# Side-chain swaps in a nanobody against release factor A

The target is protein subunit release factor A from Chryseobacterium.

Target sequence, possibly a single domain: MENKEELTNRLKNLLKRKEEFSILLENFNFQTKKEADQYIKNNQSKFDELKKITEEIREVKFLLMTPQEKNQYLEEQKKLKEKYSGN

Starting nanobody sequence: EVQLVESGGGLVQAGDSLRLSCTASGRLRSNDTVAWFRQAPGKEREFVSVISWSGDQTDYADSVRGRFSISADSAKNTVYLQMNSLKPEDTAVYYCAVGRGYPYLLRKFEDFYDHWGQGTQVTVSS

In silico complex, binder last:
């Protein structure tokens, strides 16, 4: 497994890549939904990559949590699951 | 950092109306997008409605079009979801979220939303 320094560097690089992607996209104010849908279709591999980066960020952030933070996170996820899984 | 708080949920009967509020605790920019998502028990979270913070662009999921209306009040730093003609199928936890960018792109991708509220329960009895 990666050590803390390796995970921290990996997170830093992932956040930089995500930010560069977000900055690129934040200026695309498509005038119609059809234009946006077509852009997404033509660039599907780019959006798939962003999804993978975002998933990896969540994983690395979890791995960097202290035992106390992990316990708190897991308790919060359990409460959310119980709140929404009944009824 | 932006924090979002939803309010206005509750238990109502079919045909009733509710108005949800999403208040941001930080500055939003004109190119930010605010969206409502909902998650019913046992289902994946789904898109409901979206608005640019400037208020110029809005969109809705087909299942709520004509019944729900989204609006923004910049003075109160708040986005509203007016839900009319509620149906039992609208029962869900409703989440607001904020992301950088514009609605027609951001409605398609939850991963573009950096800040999410904790959710407010809406229950519609038949």
């Amino acid at each position: 497994m990666e050590n803390k320094e390796e995970l921290t560097n990996r997170l830093k690089n992932l956040l930089k890549r995500k930010e560069e992607f977000s900055i690129l996209l934040e200026n695309f104010n498509f005038q119609t939904k059809k234009e946006a849908d077509q852009y997404i279709k033509n660039n599907q591999s780019k959006f798939d990559e962003l999804k993978k980066i975002t998933e990896e960020i969540r994983e690395v952030k979890f791995l960097l949590m202290t035992p106390q933070e992990k316990n708190q996170y897991l308790e919060e996820q359990k409460k959310l699951k119980e709140k929404y899984s009944g009824n | 950092e932006v924090q979002l708080v939803e309010s206005g949920g509750g238990l109502v009967q079919a045909g009733d109306s509710l108005r949800l509020s999403c208040t941001a605790s930080g500055r939003l920019r004109s190119n930010d997008t605010v969206a409502w998502f909902r998650q019913a028990p046992g289902k994946e979270r789904e898109f409901v409605s979206v608005i640019s913070w400037s208020g110029d662009q809005t969109d809705y999921a087909d299942s709520v079009r004509g019944r729900f209306s989204i609006s923004a009040d910049s003075a109160k730093n708040t986005v509203y979801l007016q839900m009319n003609s509620l149906k039992p199928e609208d029962t869900a936890v409703y989440y607001c979220a904020v992301g950088r960018g514009y609605p027609y792109l951001l409605r398609k991708f939850e991963d573009f939303y950096d800040h999410w509220g904790q959710g407010t329960q809406v229950t519609v009895s038949s």

All structures and binding outcomes described here are computed predictions rather than measurements.

## Gly101→Lys

Gly101, in the binder's CDR3 loop (numbering is sequential along each chain), only grazes target Glu26. Swapping it for lysine compromises predicted affinity.

The variant has no reliable pose, so its contacts are unknown. Lysine could in principle pair with the glutamate, but the loop may need glycine's small size or backbone freedom. The starting design remains the current lead.

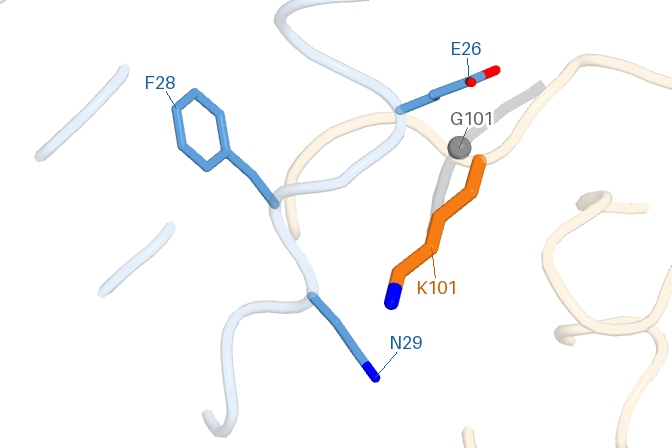
Gly101→Lys laid onto the earlier pose near target Glu26, Phe28 and Asn29, with the old side chain gray, the new one orange and target residues blue. Throughout, dashed lines are the polar contacts of just the one model drawn; the text follows the consensus of the predictions, so the two can differ.

## Tyr104→Lys + Phe112→Tyr

In CDR3, Tyr104 lies against target Gln31, Thr32 and Lys33, while Phe112 rests on target Leu25 and Leu50. Relative to the current lead, these swaps make a poorer predicted binder.

No dependable pose emerges, and both are dropped. The new lysine may repel target Lys33, or the added hydroxyl may sit badly among the leucines.

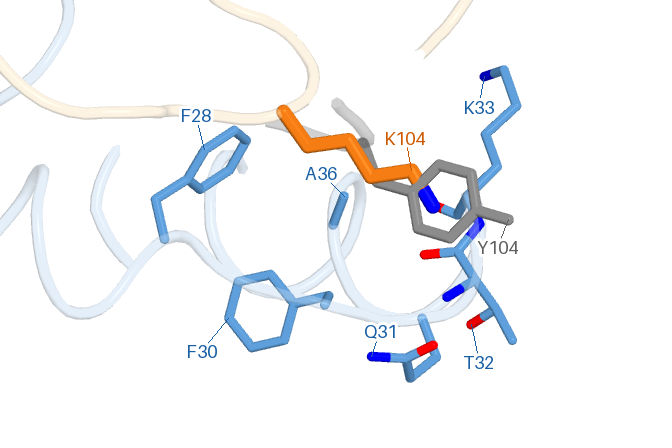
Tyr104→Lys beside target Gln31, Thr32 and Lys33.

## Asp59→Tyr + Gly101→Thr

Asp59 in CDR2 forms a salt bridge with target Lys33, and binder Gly101 sits at the edge of target Glu26. This variant is expected to bind less tightly than the current lead.

Its placement is uncertain, and neither swap is kept. Tyrosine lacks the charge for the salt bridge, and a branched threonine may strain CDR3, so either could be responsible.

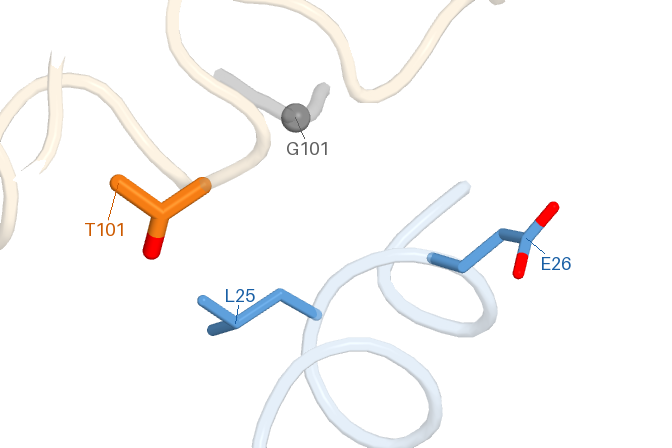
Gly101→Thr beside target Leu25 and Glu26.

## Asn31→His + Arg100→His + Asp111→Ser

Asn31 in CDR1 brushes target Glu26. In CDR3, Arg100 forms salt bridges with target Glu19 and Glu26, while Asp111 touches target Thr54 and pairs with target Arg58. In the prediction, the variant performs better than the current lead.

His31 still makes little contact. His100 lies against target Glu26 and hydrogen-bonds to it, and Ser111 bonds to target Thr54 through both backbone and side chain. Binder Phe112 also reaches that threonine, and framework Gln121 gains a hydrogen bond to target Tyr84. Compact polar groups may fit here better than the charged pairs they replace. All three swaps are carried forward.

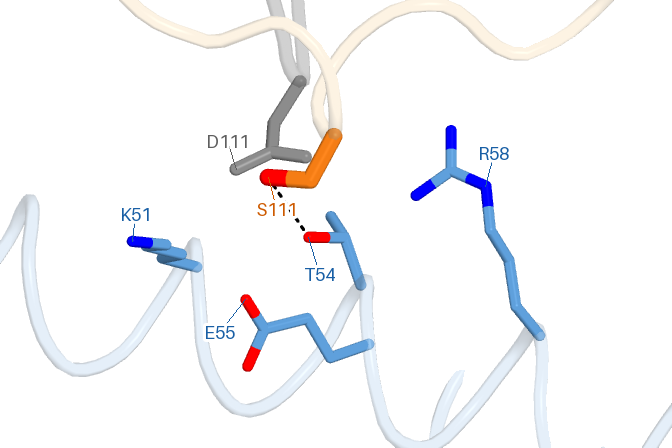
Asp111→Ser near target Lys51, Thr54, Glu55 and Arg58.

## Tyr104→Trp + Ser111→Glu

Binder Tyr104 now rests on target Lys33, and Ser111 holds target Thr54 by hydrogen bonds. For this pair of swaps, the prediction is likely no change in binding.

Trp104 spreads over target Phe30, Thr32 and Lys33. Glu111 meets target Lys51 and makes a backbone hydrogen bond to target Arg58, but the bonds to target Thr54 disappear, as does binder Phe112's contact with it. Gains and losses may cancel, and the current lead stands.

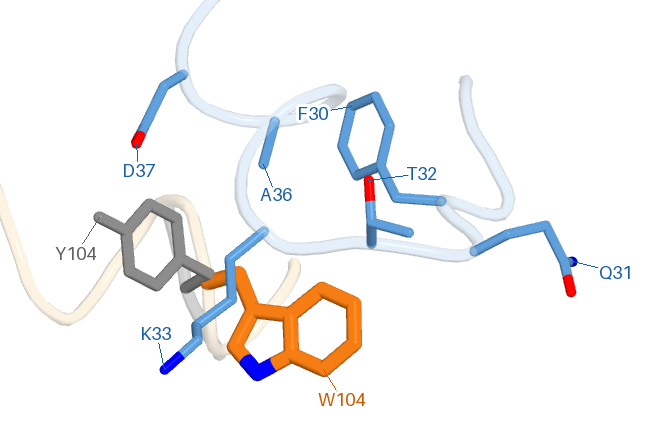
Tyr104→Trp beside target Phe30, Thr32 and Lys33.

## His100→Arg

This swap restores the original CDR3 arginine where His100 hydrogen-bonds to target Glu26. Predicted affinity is compromised.

The variant cannot be placed with confidence. Because the reversal is made alone, it shows that histidine is preferred in this background, perhaps because a short ring fits against the glutamate more easily than a long, flexible chain. His100 stays.

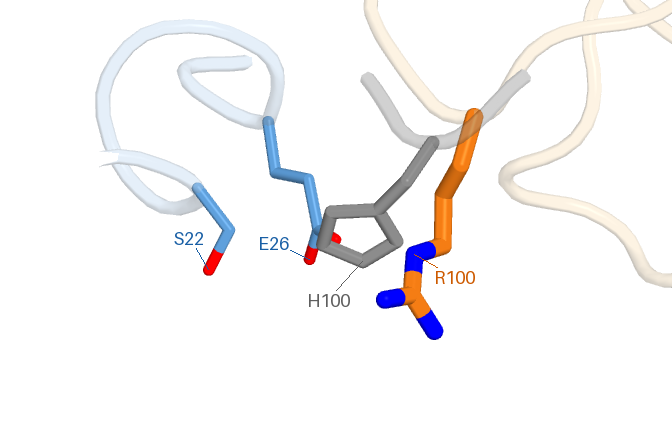
His100→Arg near target Ser22 and Glu26.

## Tyr102→Leu + Leu105→Met + Arg107→Glu

In CDR3, Tyr102 leans on target Phe28, and Arg107 skims target Lys33. Leu105 nestles among target Leu25, Phe28, Phe30, Tyr39, Ile40 and Phe47. Together, the swaps make a far poorer predicted binder than the current lead.

No credible pose results, and all three are discarded. Losing a ring at 102, placing a more flexible chain in the hydrophobic patch and reversing a loop charge could each contribute.

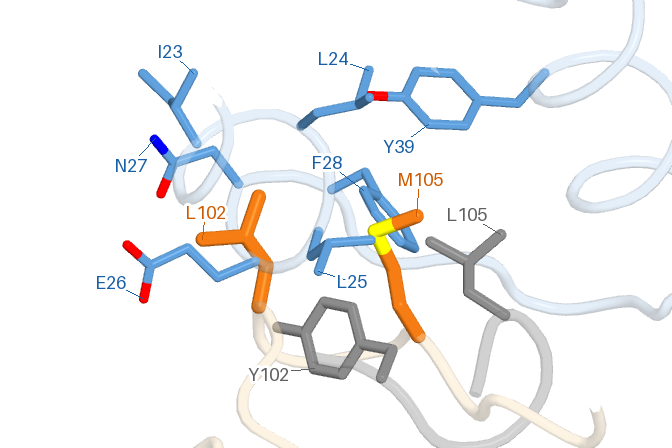
Leu105→Met + Tyr102→Leu laid onto the earlier pose near target Leu25, Glu26, Phe28 and Tyr39.

## Leu105→Ile

Binder Leu105, in the hydrophobic patch around target Tyr39 and Phe47, changes alone to its isomer. The variant is predicted to bind more tightly than the current lead.

Ile105 touches a narrower part of the patch, target Tyr39 and Phe47. Binder Ser111 settles against target Thr54, while framework Gln121 loses its hydrogen bond. The contacts do not readily explain the gain, although branching nearer the backbone may steady the loop or improve its fit. Ile105 joins the current lead.

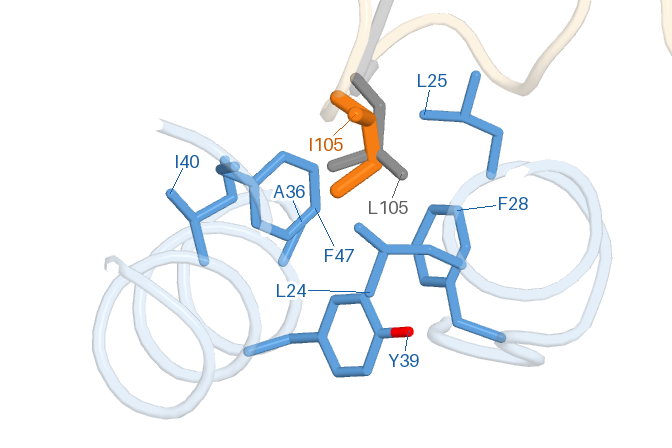
Leu105→Ile among target Leu25, Tyr39, Ile40 and Phe47.

## Gly101→Phe + Lys108→His

Binder Gly101 now lightly touches target Leu25. Lys108, also in CDR3, forms a salt bridge with target Asp37 and lies along target Ile40. As modelled, the variant performs far worse than the current lead.

It has no trustworthy pose and is set aside. A shorter, mostly neutral histidine would probably lose the salt bridge, and phenylalanine may crowd a turn suited to glycine.

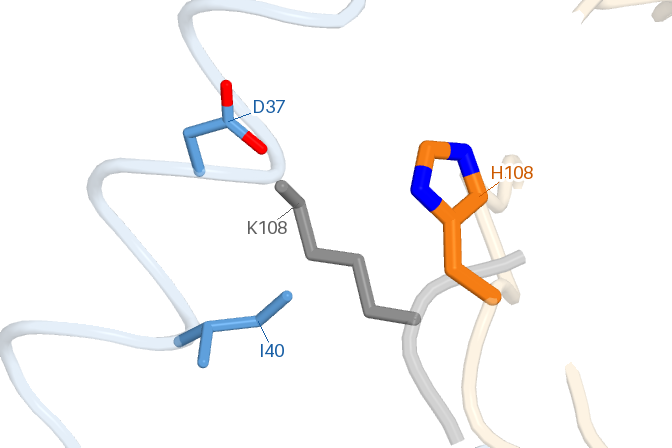
Lys108→His laid onto the earlier pose beside target Asp37 and Ile40.

## Phe109→Tyr + Phe112→Val

In CDR3, Phe109 covers target Ile40 and Phe47, and Phe112 sits among target Leu25, Phe47, Leu50, Lys51 and Thr54. The prediction here is much worse binding.

The pose is unresolved, and both phenylalanines stay. Valine probably cannot fill the space of a ring, while tyrosine brings a hydroxyl to a nonpolar surface.

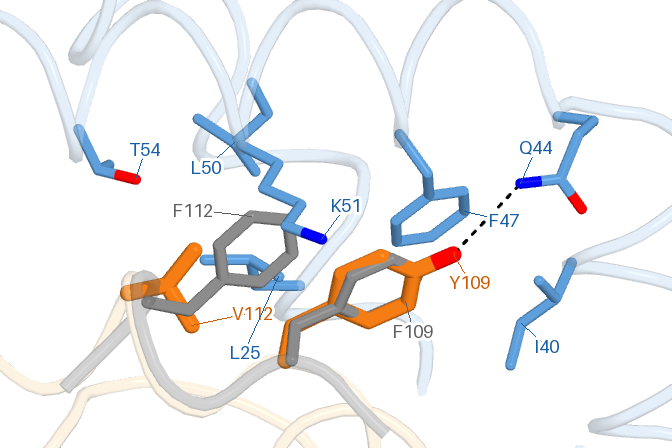
Phe109→Tyr + Phe112→Val near target Leu25, Ile40, Phe47 and Leu50.

## Tyr102→Arg + Phe112→Tyr

Binder Tyr102 contacts target Glu26 and Phe28, while Phe112 occupies the site lined by target Leu25, Phe47 and Leu50. Predicted affinity is severely compromised.

No reliable complex is obtained, and the current lead is unchanged. Tyr112 again accompanies a loss, consistent with a cost for burying its hydroxyl, but removing the ring at 102 may matter too.

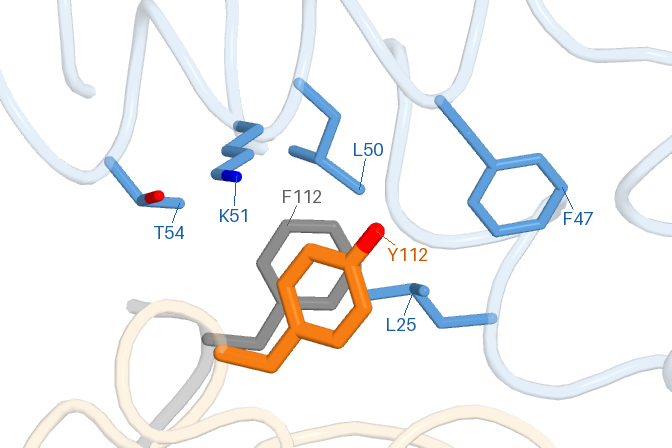
Phe112→Tyr among target Leu25, Phe47 and Leu50.

## Arg107→Gly

Binder Arg107 lies close to target Lys33, another positive charge. Replacing it with glycine makes a far poorer predicted binder than the current lead.

Gly107 has no stable contact with the target, although binder Tyr102 gains a backbone hydrogen bond with target Leu25. These contacts do not explain the loss, since removing a repulsion should help. Arginine may support the loop's shape, or glycine may leave it too mobile. Arg107 is retained.

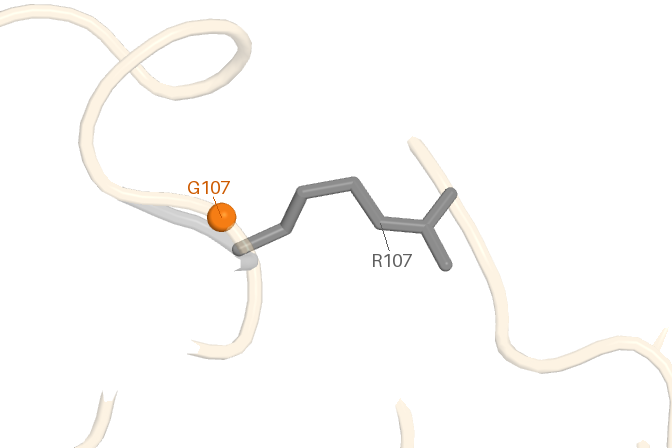
Arg107→Gly with the old binder laid onto the new pose and no target residue near enough to draw.

## Ser111→Glu

Binder Ser111, which lies against target Thr54 and hydrogen-bonds to it, now changes alone. The variant is expected to bind less tightly than the current lead.

Glu111 only grazes target Lys51 and Thr54, and binder Phe112 loses contact with that threonine. New contacts elsewhere, including framework Val93 and Tyr95 on target Tyr84, do not compensate. Glutamate seems too long for the close fit of serine, a cost that Trp104 may have masked earlier. Ser111 stays.

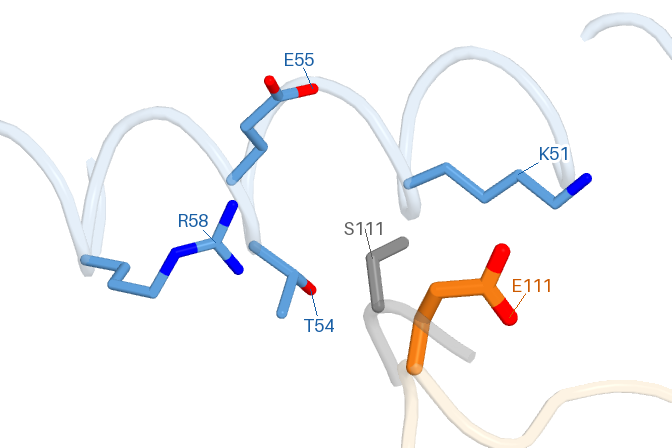
Ser111→Glu near target Lys51, Thr54, Glu55 and Arg58.

## Tyr102→His + Tyr104→Leu

Binder Tyr102 rests on target Glu26 and Phe28, and Tyr104 on target Thr32 and Lys33. This variant is predicted to perform better than the current lead.

His102 lies against target Phe28 and Phe30, hydrogen-bonds to the latter's backbone, and pairs its own backbone with that of target Leu25. Leu104 keeps its predecessor's contacts. Binder His31 also reaches target Phe28, and Ile105 reaches target Leu25. Smaller side chains may let the loop seat more closely, though neither swap can be credited alone. Both are carried forward.

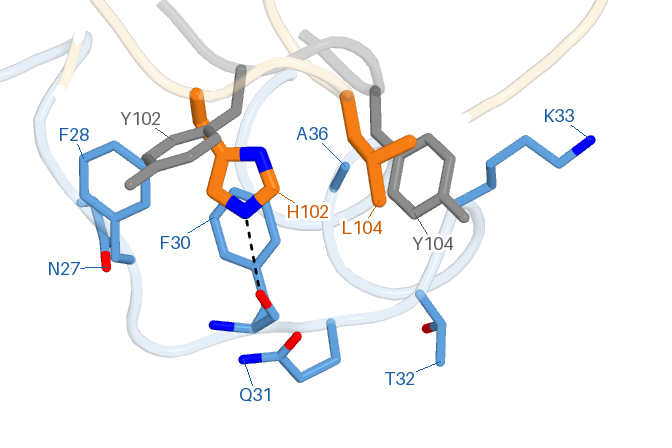
Tyr102→His + Tyr104→Leu along target Phe28, Phe30, Thr32 and Lys33.

## His31→Arg + Leu104→Trp

Binder His31 touches target Phe28, and Leu104 lies on target Thr32 and Lys33. The computed outcome is likely no change in binding.

Arg31 keeps that contact and adds a hydrogen bond to the backbone of target Glu26. Trp104 spans target Phe30 through Lys33, plus Ala36. However, binder His102 loses its bond to target Phe30, and Ile105 trades target Leu25 for Ile40. The added bulk appears merely to redistribute contacts, and neither swap is adopted.

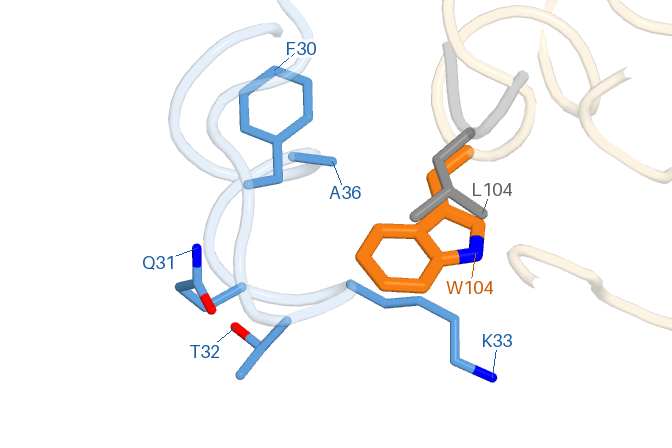
Leu104→Trp beside target Phe30, Gln31, Thr32, Lys33 and Ala36.

## Phe109→Ile

Binder Phe109 presses against target Ile40, Phe47 and Lys51. With isoleucine in its place, predicted affinity falls.

Ile109 makes no lasting target contact, and binder Lys108 loses its salt bridge to target Asp37, although Leu106 now meets target Leu25. Hydrophobicity alone seems insufficient without the reach of the ring. Phe109 is kept.

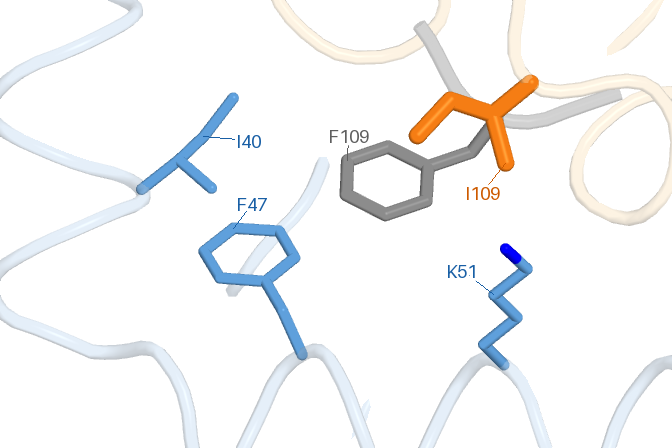
Phe109→Ile near target Ile40, Phe47 and Lys51.

## Arg107→Thr + Ser111→Thr + Phe112→Asp

Binder Arg107 is near target Lys33, Ser111 bonds to target Thr54, and Phe112 fills the site around target Phe47. These swaps make a far poorer predicted binder than the current lead.

The variant lacks a convincing pose and is dropped. Burying aspartate among nonpolar residues is probably costly, but removing Arg107 may also contribute.

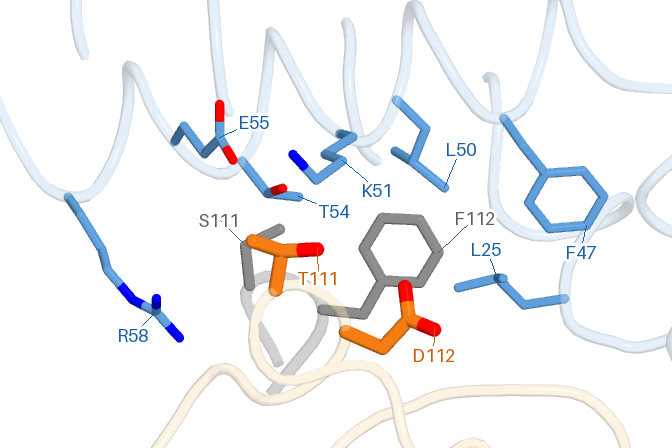
Ser111→Thr + Phe112→Asp laid onto the earlier pose near target Phe47, Leu50 and Thr54.

## Leu104→Arg + Phe112→Asp

Binder Leu104 touches target Thr32 and Lys33, while Phe112's partners include target Leu25, Phe47 and Leu50. In the prediction, the variant performs far worse than the current lead.

Its contacts cannot be assigned, and neither swap is kept. Arginine may repel target Lys33, and aspartate would offer a charge where the surface seems to need a nonpolar ring.

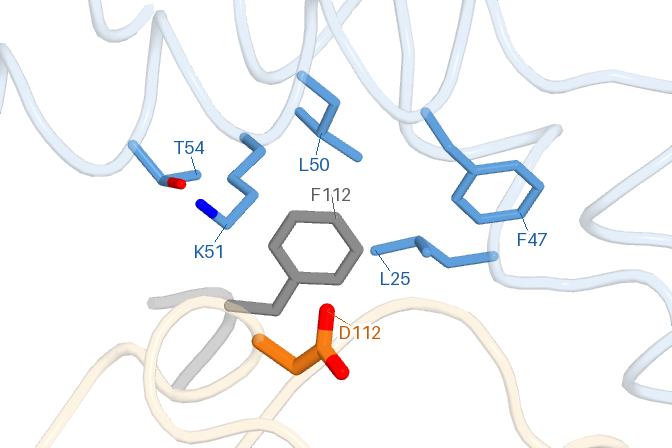
Phe112→Asp laid onto the earlier pose among target Leu25, Phe47 and Leu50.

## Asn31→His + Arg100→His + Tyr102→His + Tyr104→Leu + Leu105→Ile + Asp111→Ser

The best design overall carries these six swaps. It is predicted to bind far better than the starting nanobody, although its interface is modelled with only moderate confidence.

Final sequence: EVQLVESGGGLVQAGDSLRLSCTASGRLRSHDTVAWFRQAPGKEREFVSVISWSGDQTDYADSVRGRFSISADSAKNTVYLQMNSLKPEDTAVYYCAVGHGHPLILRKFESFYDHWGQGTQVTVSS

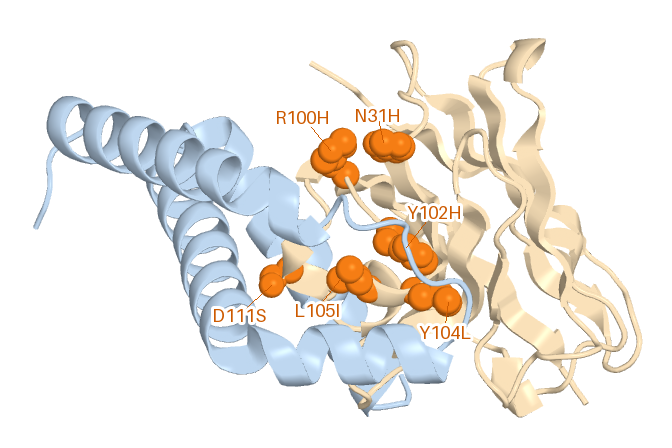
The final complex, with the target pale blue, the binder pale orange and side chains that differ from the start as orange spheres.

## What the target wants from a binder

The predictions favor a hydrophobic CDR3 core, with Ile105, Phe109 and Phe112 converging on target Phe47 and its nonpolar neighbors. Shape matters: isoleucine is preferred to leucine at 105 but cannot replace the ring at 109. Every variant that alters Phe112 fares worse, though each also carries another swap.

Around this core, they favor compact hydrogen-bonding residues: binder His100 at target Glu26, His102 along the target backbone, and Ser111 at target Thr54. Leucine suffices at binder position 104, where variants with tryptophan bring no net gain. Binder Asp59, Lys108 and Asp114 supply salt bridges to target Lys33, Asp37 and Lys18, respectively, although none is tested alone.

In the binder, the predictions argue directly against arginine at 100, lysine at 101, glycine at 107 and glutamate at 111. Less directly, they discourage other side chains at 101, positive charge at 104, and small or polar residues at 112. They favor keeping Gly101 and Arg107, which show little useful contact with the target but may shape the loop that carries the interface.